# Designing a small binder for a Bacillales phosphohydrolase

How does a small protein hold on to a surface that mixes exposed backbone, greasy patches and opposite charges? This site on a Bacillales phosphohydrolase offers a lysine-rich strand, a glutamate-rich helix and a hydrophobic chain end. A binder has to cover the nonpolar parts while leaving the charges with water or a suitable partner.

The target sequence is: MKKWDGSAAVVIKEGRLLMVRAKGSSAWSIPSGGIEDNETAKAACCREVWEETGYRVKVESSLFVKKAVKENYDVTTYYFMCTYIGGTIRYHDPDGLIEEVDWKSKEQLHTIELLYPEDAEMLQELLSNEASLY

The starting 92-residue minibinder is: SPYRRRGILALFEPGEPGRPLRVRIRSERQLAARERAVREIERIAEEALASGEAPTDGVASVYVRSEEGAVMYVVPASEYEALRAVVERVAQ

The predicted pose of the binder on its target:
């Protein structure tokens, strides 16, 4: 079983959550991607936000680690709470993987399709300021 | 208080989002039972993940906060009932 380690960024600004949708998909997720060689999970988190959205963020805290198995991989994903600190939306990334970037309200989060449905409750709680669990 | 948040459990039923089975600590007795339950939940989840089987019939997820940090285990839906039994013994 191969291992895959990644980071995911929860970025909330004015009650809205930063999300992305990949080309060819109807599903949304928070910015995320693989941790590269000689890169910390926090550094990967900020880099993935920048690559996928053009926004710059600062990691504020660790939220939790998600563990799953997918397609012959042991997947470990580090989730971070982040603060937006600058930048403007950029529609290109290295491989053109992201088609859309948006700031989703709590209400929109209930209606969109999530790439990782298991994240729904956590994201909803963080947006509603009921995230004392996290 | 971090110690009041230690061992928080939330179990999410496969295919039924928004209705998690949740345990919040109200007493020192519940705290001890909770810690035992956390260890059993982690054993069940880690054994399921170590099997290497990717979920094909949906997933269950269980969120656990402990001294070592917070982990969400995403496991095959078939593990839900075993996880639920452990959580319910604490929640009573």
């Amino acid at each position: 079983m191969k291992k895959w380690d990644g980071s995911a960024a929860v970025v909330i600004k004015e009650g809205r959550l930063l999300m992305v949708r990949a080309k060819g998909s109807s599903a949304w997720s928070i910015p995320s991607g693989g941790i590269e060689d000689n890169e910390t999970a926090k550094a990967a988190c900020c880099r993935e936000v920048w690559e996928e959205t053009g926004y710059r963020v600062k990691v504020e805290s660790s939220l939790f680690v998600k563990k799953a198995v997918k397609e012959n991989y042991d997947v470990t994903t580090y989730y971070f709470m982040c603060t937006y600190i600058g930048g403007t939306i950029r529609y290109h990334d290295p491989d053109g993987l992201i088609e859309e970037v948006d700031w989703k309200s709590k209400e929109q989060l209930h209606t969109i399709e999530l790439l990782y449905p298991e994240d729904a409750e956590m994201l909803q709680e963080l947006l509603s300021n009921e995230a004392s669990l996290y | 208080s971090p110690y009041r948040r230690r061992g928080i459990l939330a179990l999410f039923e496969p295919g039924e989002p928004g209705r998690p089975l949740r345990v919040r600590i109200r007493s020192e007795r519940q705290l001890a039972a909770r810690e035992r339950a956390v260890r059993e939940i982690e054993r069940i989840a880690e054994e399921a993940l170590a099997s290497g089987e990717a979920p094909t019939d949906g997933v269950a997820s269980v969120y656990v906060r402990s001294e070592e940090g917070a982990v969400m285990y995403v496991v095959p839906a078939s593990e839900y009932e075993a996880l639920r039994a452990v959580v319910e013994r604490v929640a009573q």

In the starting model, binder residues Ala70 to Val74 form a strand that hydrogen-bonds to the backbone of target Val65 and Lys67. None of these binders has been made or tested, and all structures and outcomes are computed.

1. The first mutant is Ala54Val, in a binder loop where alanine grazes target Val69 and Glu71. Carrying it, the binder is predicted to bind like the starting design. Valine reaches those residues just as lightly, so its extra carbons seem to add little. The starting design stays.

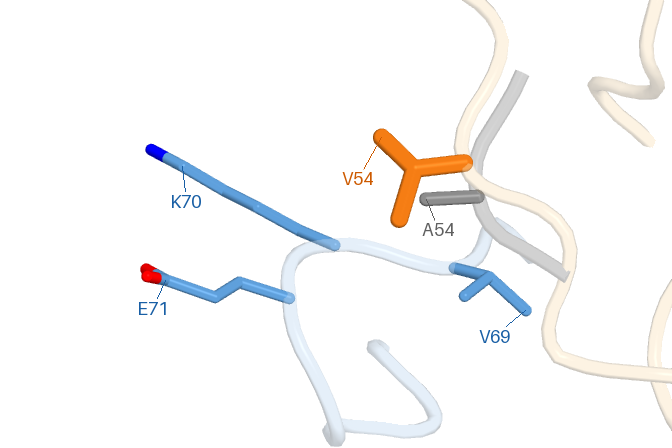
Ala54Val near target Val69, Lys70 and Glu71, with the old side chain in gray, the new one in orange and target residues in blue. In every panel, a dashed line is a polar contact in that particular model; the description keeps to bonds found in a majority of the models.

2. Ile8Met changes a binder strand residue that rests against target Leu133. From what the model says, it likely has no effect on binding. Methionine only brushes Leu133, while binder Arg65 settles against target Tyr134, so small losses and gains may cancel. It is not kept.

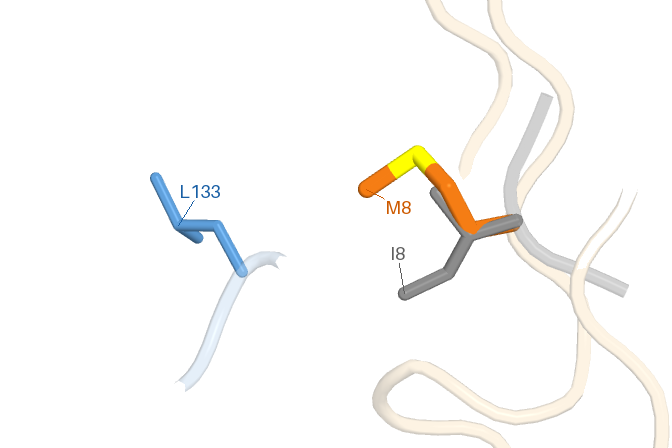
Ile8Met beside target Leu133.

3. Phe12Val comes with Arg24Lys. The binder's Phe12 lies against target Glu121, and its Arg24 has no stable partner. With both substitutions, affinity will probably stay put. Valine hardly reaches Glu121 and lysine finds no partner either, suggesting that the ring contributes little here. Neither is carried forward.

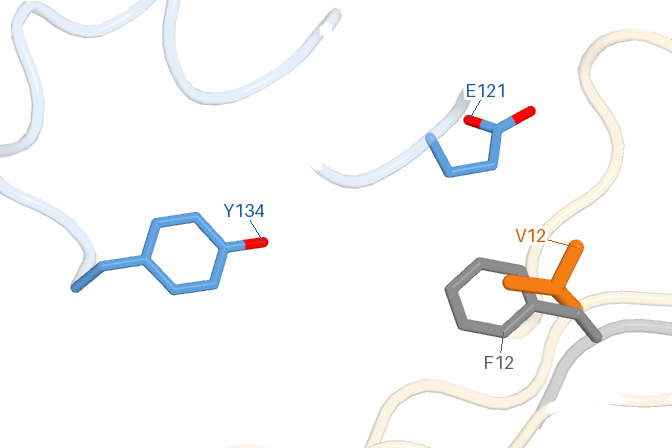
Phe12Val with target Glu121 and Tyr134.

4. Arg5Gln is paired with Leu49Met. Binder Arg5 skims target Leu133, while Leu49, on the binder's helix, covers target Lys67, Ala68 and Val69. This mutant is expected to bind about as well as the starting design, which stays. Glutamine loses touch with the target, and methionine keeps only Val69. A flexible hydrophobic chain seems tolerable at position 49, at least in this pairing.

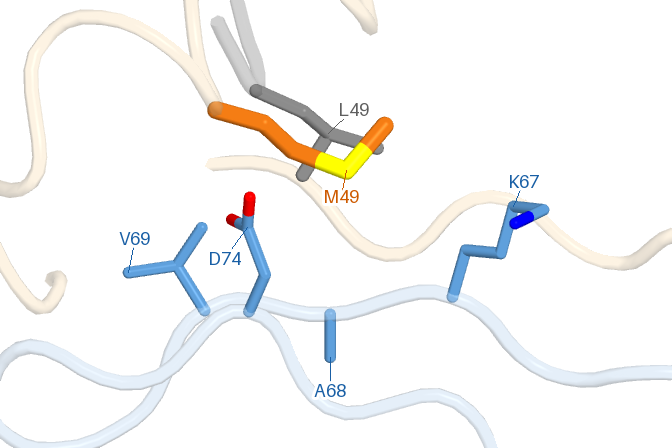
Leu49Met with target Lys67, Ala68, Val69 and Asp74.

5. Gly18Arg and Val59Phe arrive together. Binder Gly18 sits just within reach of target Glu121, and Val59 makes no lasting contact. The model suggests that the pair enhances binding, making this the best design so far. Arg18 finds no steady partner, but Phe59 lies against target Pro117 and Glu118, and binder Arg24 now meets target Leu133. A ring covering proline and the carbon stem of glutamate is a plausible explanation, although neither substitution is tried alone. Both are carried forward.

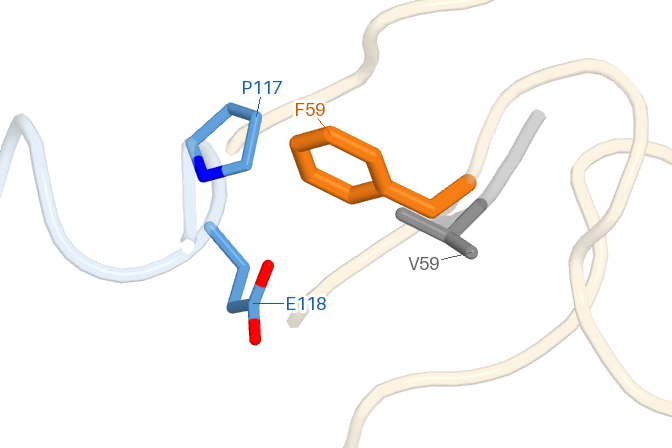
Val59Phe with target Pro117 and Glu118.

6. Glu13Arg reverses the charge of a binder strand residue that grazes target Pro117. With this change, predicted affinity decreases. Positive charge might seem a natural match for the acidic helix, but Arg13 makes no stable contact, and binder Arg24 slips off Leu133. The cost may be indirect, and Glu13 stays.

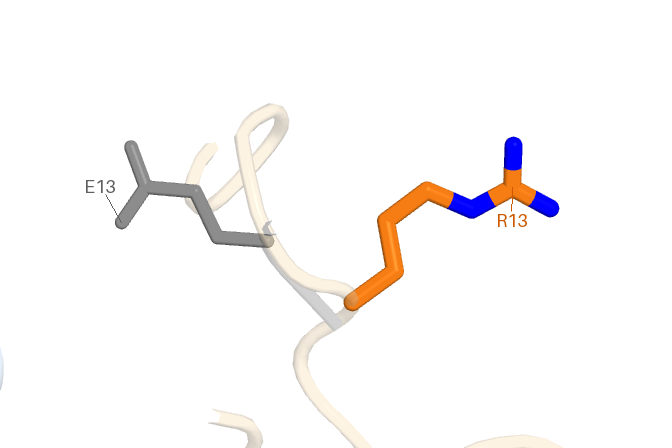
Glu13Arg, with the old binder overlaid on the new pose and no target residue close enough to draw.

7. Leu49Val is combined with Met72Arg. Binder Leu49 now touches target Lys67 and Ala68, while Met72 nestles among target Phe64, Lys66 and Glu118. Carrying both, the binder is predicted to bind far worse than the best design so far. The pose shifts, and Val49 meets target Met1 and Val69. Arg72 keeps Phe64 and the backbone pairing, but trades Lys66 and Glu118 for a salt bridge to Glu121 and a hydrogen bond to Tyr134. The polar bonds may not repay the disturbed packing, though either substitution could be responsible. Both are dropped.

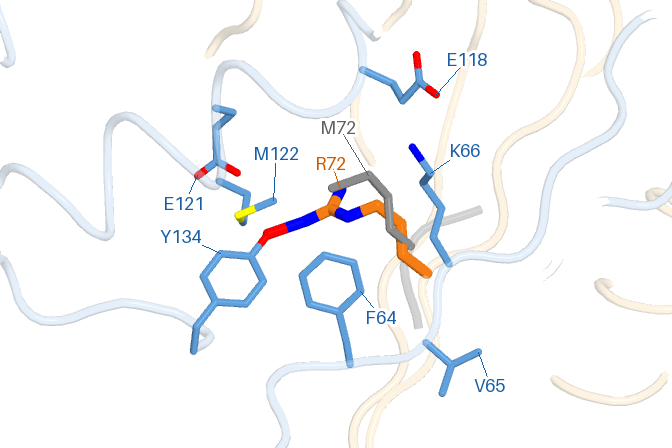
Met72Arg among target Phe64, Val65, Lys66, Glu118, Glu121, Met122 and Tyr134.

8. Arg24Gln alters a binder loop residue that, in the current design, leans on target Leu133 and Tyr134. By the model's account, it likely diminishes binding, so arginine stays. Glutamine holds neither contact, perhaps because it is too short. Lysine was tolerated here in mutant 3, but position 24 was not then engaged with the target.

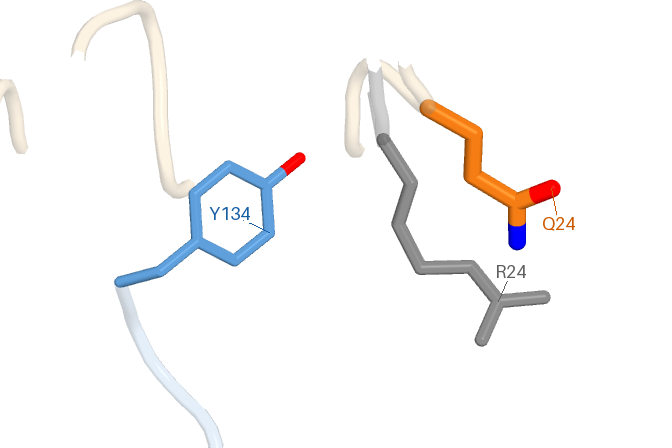
Arg24Gln near target Tyr134, with the old binder overlaid on the new pose.

9. Leu49Tyr comes with Tyr63Val. Binder Leu49 sits on target Lys67 and Ala68, and Tyr63 spans target Phe64, Met122 and Tyr134. With these substitutions, affinity will probably fall sharply, and neither is kept. Tyr49 retains leucine's partners, adds Val69 and hydrogen-bonds to the Lys67 backbone, while Val63 loses contact altogether. Uncovering that hydrophobic cluster is the likelier cause, but the two effects are not separated.

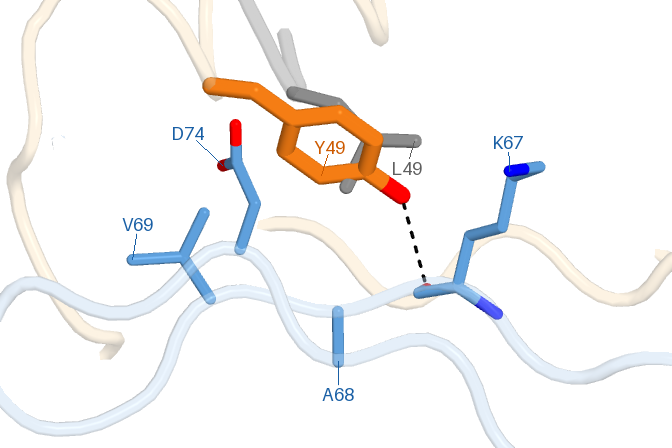
Leu49Tyr with target Lys67, Ala68, Val69 and Asp74.

10. Leu49Ile moves a methyl branch on the same binder residue, next to target Lys67 and Ala68. This mutant is predicted to bind worse than the best design so far. Isoleucine touches Lys67 and Val69, while binder Tyr63 loses target Met122 and Arg24 loses Leu133. Branching close to the backbone may suit the helix less well and alter how the binder sits. Leucine stays.

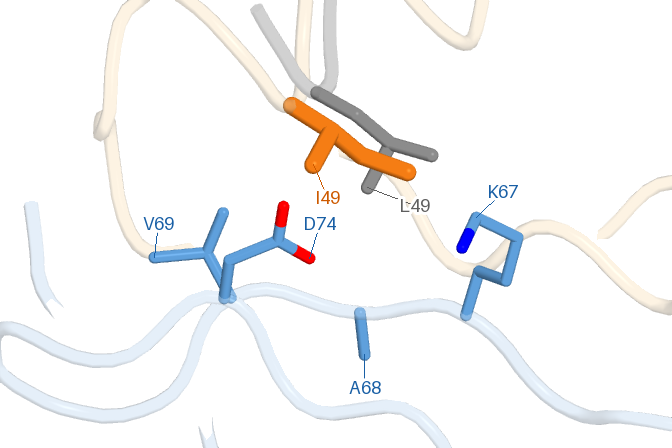
Leu49Ile with target Lys67, Ala68, Val69 and Asp74.

11. Val74Asp changes the binder's pairing strand, where valine contacts target Lys66, Ala68 and Glu118. From what the model says, it likely weakens binding greatly, and it is discarded. Aspartate preserves the backbone pairing but loses Ala68 and puts a negative charge beside Glu118. Binder Phe59 also leaves Pro117 and Glu118. Repulsion probably outweighs any attraction to Lys66.

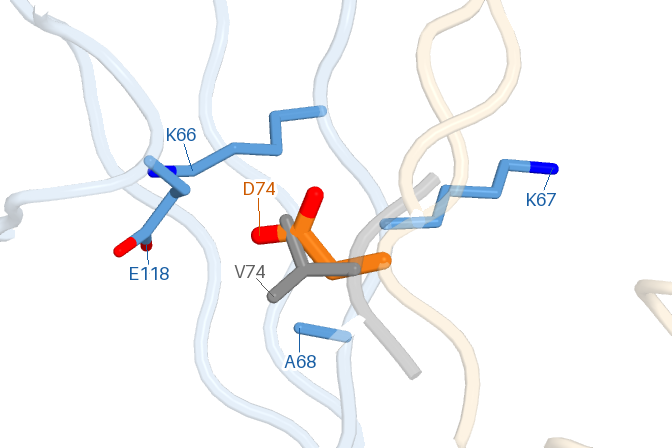
Val74Asp with target Lys66, Lys67, Ala68 and Glu118.

12. Ala32Glu and Val38Lys add charges to the binder's helix, at positions with no steady target contact. With both in place, affinity is expected to decrease, so they are dropped. Neither new side chain engages the target, and the contacts do not explain the result.

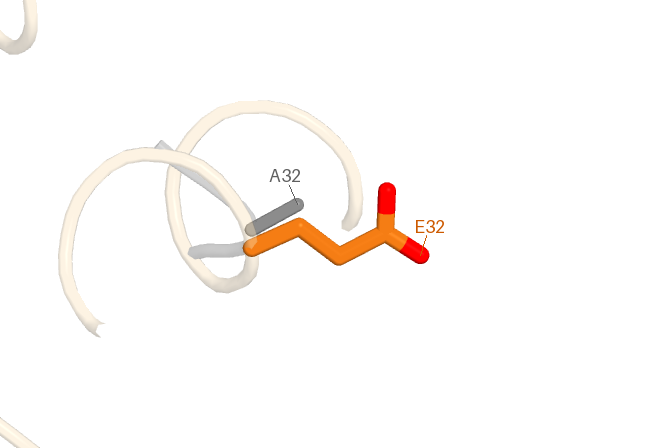
Ala32Glu, with the old binder overlaid on the new pose and no target residue near enough to show.

13. Leu11Ala trims a binder strand residue that lightly touches target Pro117 and Glu118. Carrying it, the binder is predicted to bind less well than the best design so far. Alanine reaches neither, Tyr63 shifts from target Met122 toward Leu133, and Arg24 loses Leu133. Leucine may support the surrounding interface more than its light contact suggests, and it stays.

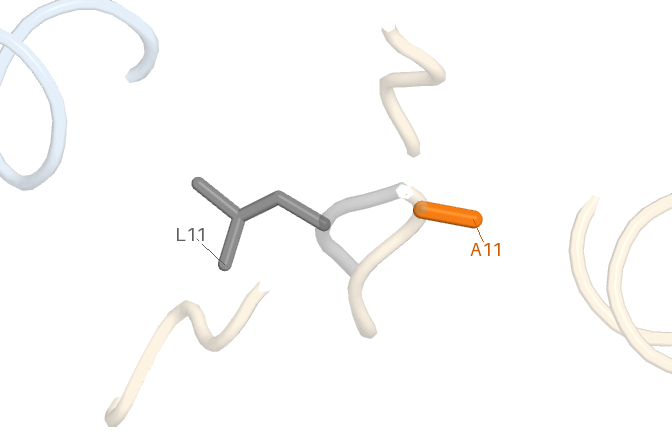
Leu11Ala, with the old binder overlaid on the new pose and no target residue within drawing range.

14. Leu49Arg puts a charge where the binder's leucine meets target Lys67 and Ala68. The model indicates that it likely diminishes binding. Arginine turns to target Met1 and Val69 and forms a salt bridge with Asp74. That bridge may be too exposed to repay the loss of a compact, uncharged side chain beside Lys67. The substitution is not kept.

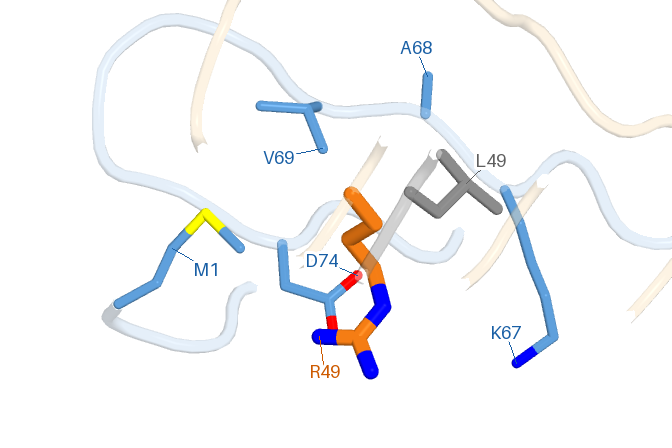
Leu49Arg with target Met1, Lys67, Ala68, Val69 and Asp74.

15. Met72Phe replaces the binder methionine lying among target Phe64, Lys66 and Glu118. With this substitution, affinity will probably decrease. Phenylalanine keeps the same partners and backbone bonds, although binder Arg24 loses Leu133. The contacts give no clear reason, but a rigid ring may fit less comfortably than a flexible chain. Methionine stays.

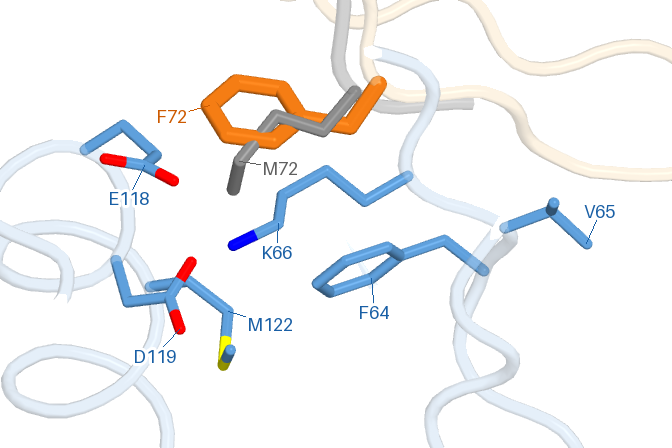
Met72Phe among target Phe64, Val65, Lys66, Glu118, Asp119 and Met122.

16. Pro20Val changes a binder strand residue resting on target Glu121. Carrying it, the binder is predicted to bind better than the best design so far, and the substitution is kept. Valine maintains the contact, neighboring Arg19 gains a salt bridge to Glu121, and binder Ser61 meets target Glu118. Valine suits strands and lacks proline's backbone constraint, which may let its neighbors settle against the helix.

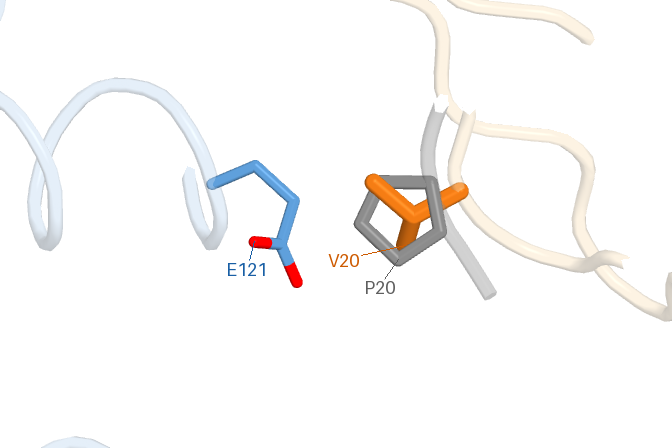
Pro20Val beside target Glu121.

The best design overall carries Gly18Arg, Val59Phe and Pro20Val. It is predicted to bind far better than the starting design, and its interface is modelled with confidence.

Its sequence is: SPYRRRGILALFEPGEPRRVLRVRIRSERQLAARERAVREIERIAEEALASGEAPTDGFASVYVRSEEGAVMYVVPASEYEALRAVVERVAQ

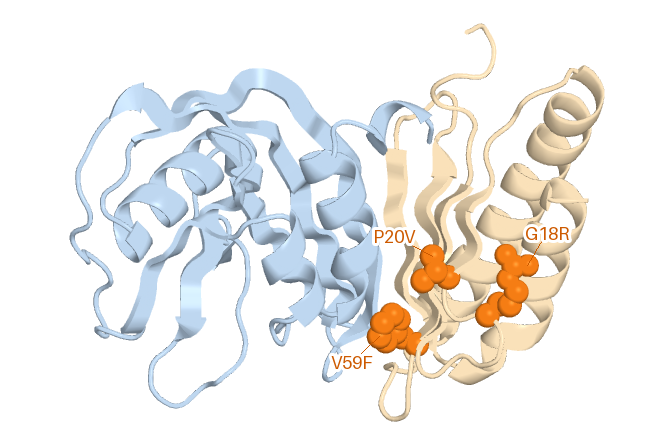
The final complex, with the target in pale blue, the binder in pale orange and side chains that differ from the start as orange spheres.

## What this target wants

The predictions favor a binder strand paired with target Val65 and Lys67, carrying flexible, nonpolar Met72 and uncharged Val74. Around it, they favor hydrophobic cover: Leu49 over target Lys67 and Ala68, Leu11 near Glu118, and aromatic rings at binder positions 59 and 63. Those rings face target Pro117 and Glu118, and the Phe64, Met122 and Tyr134 cluster, respectively, though the evidence for each comes from paired substitutions.

Toward the edges, the predictions favor long, basic side chains. Binder Arg19 and Arg22 pair with target Glu121, Arg22 also reaches Glu125, and Arg24 lies along Leu133 and Tyr134. Valine is preferred to proline at binder position 20.

The models argue against an acid beside target Glu118, shortening binder residues 11 or 24, isoleucine or arginine at 49, and phenylalanine at 72. They also caution against giving up a nonpolar fit just to gain a salt bridge.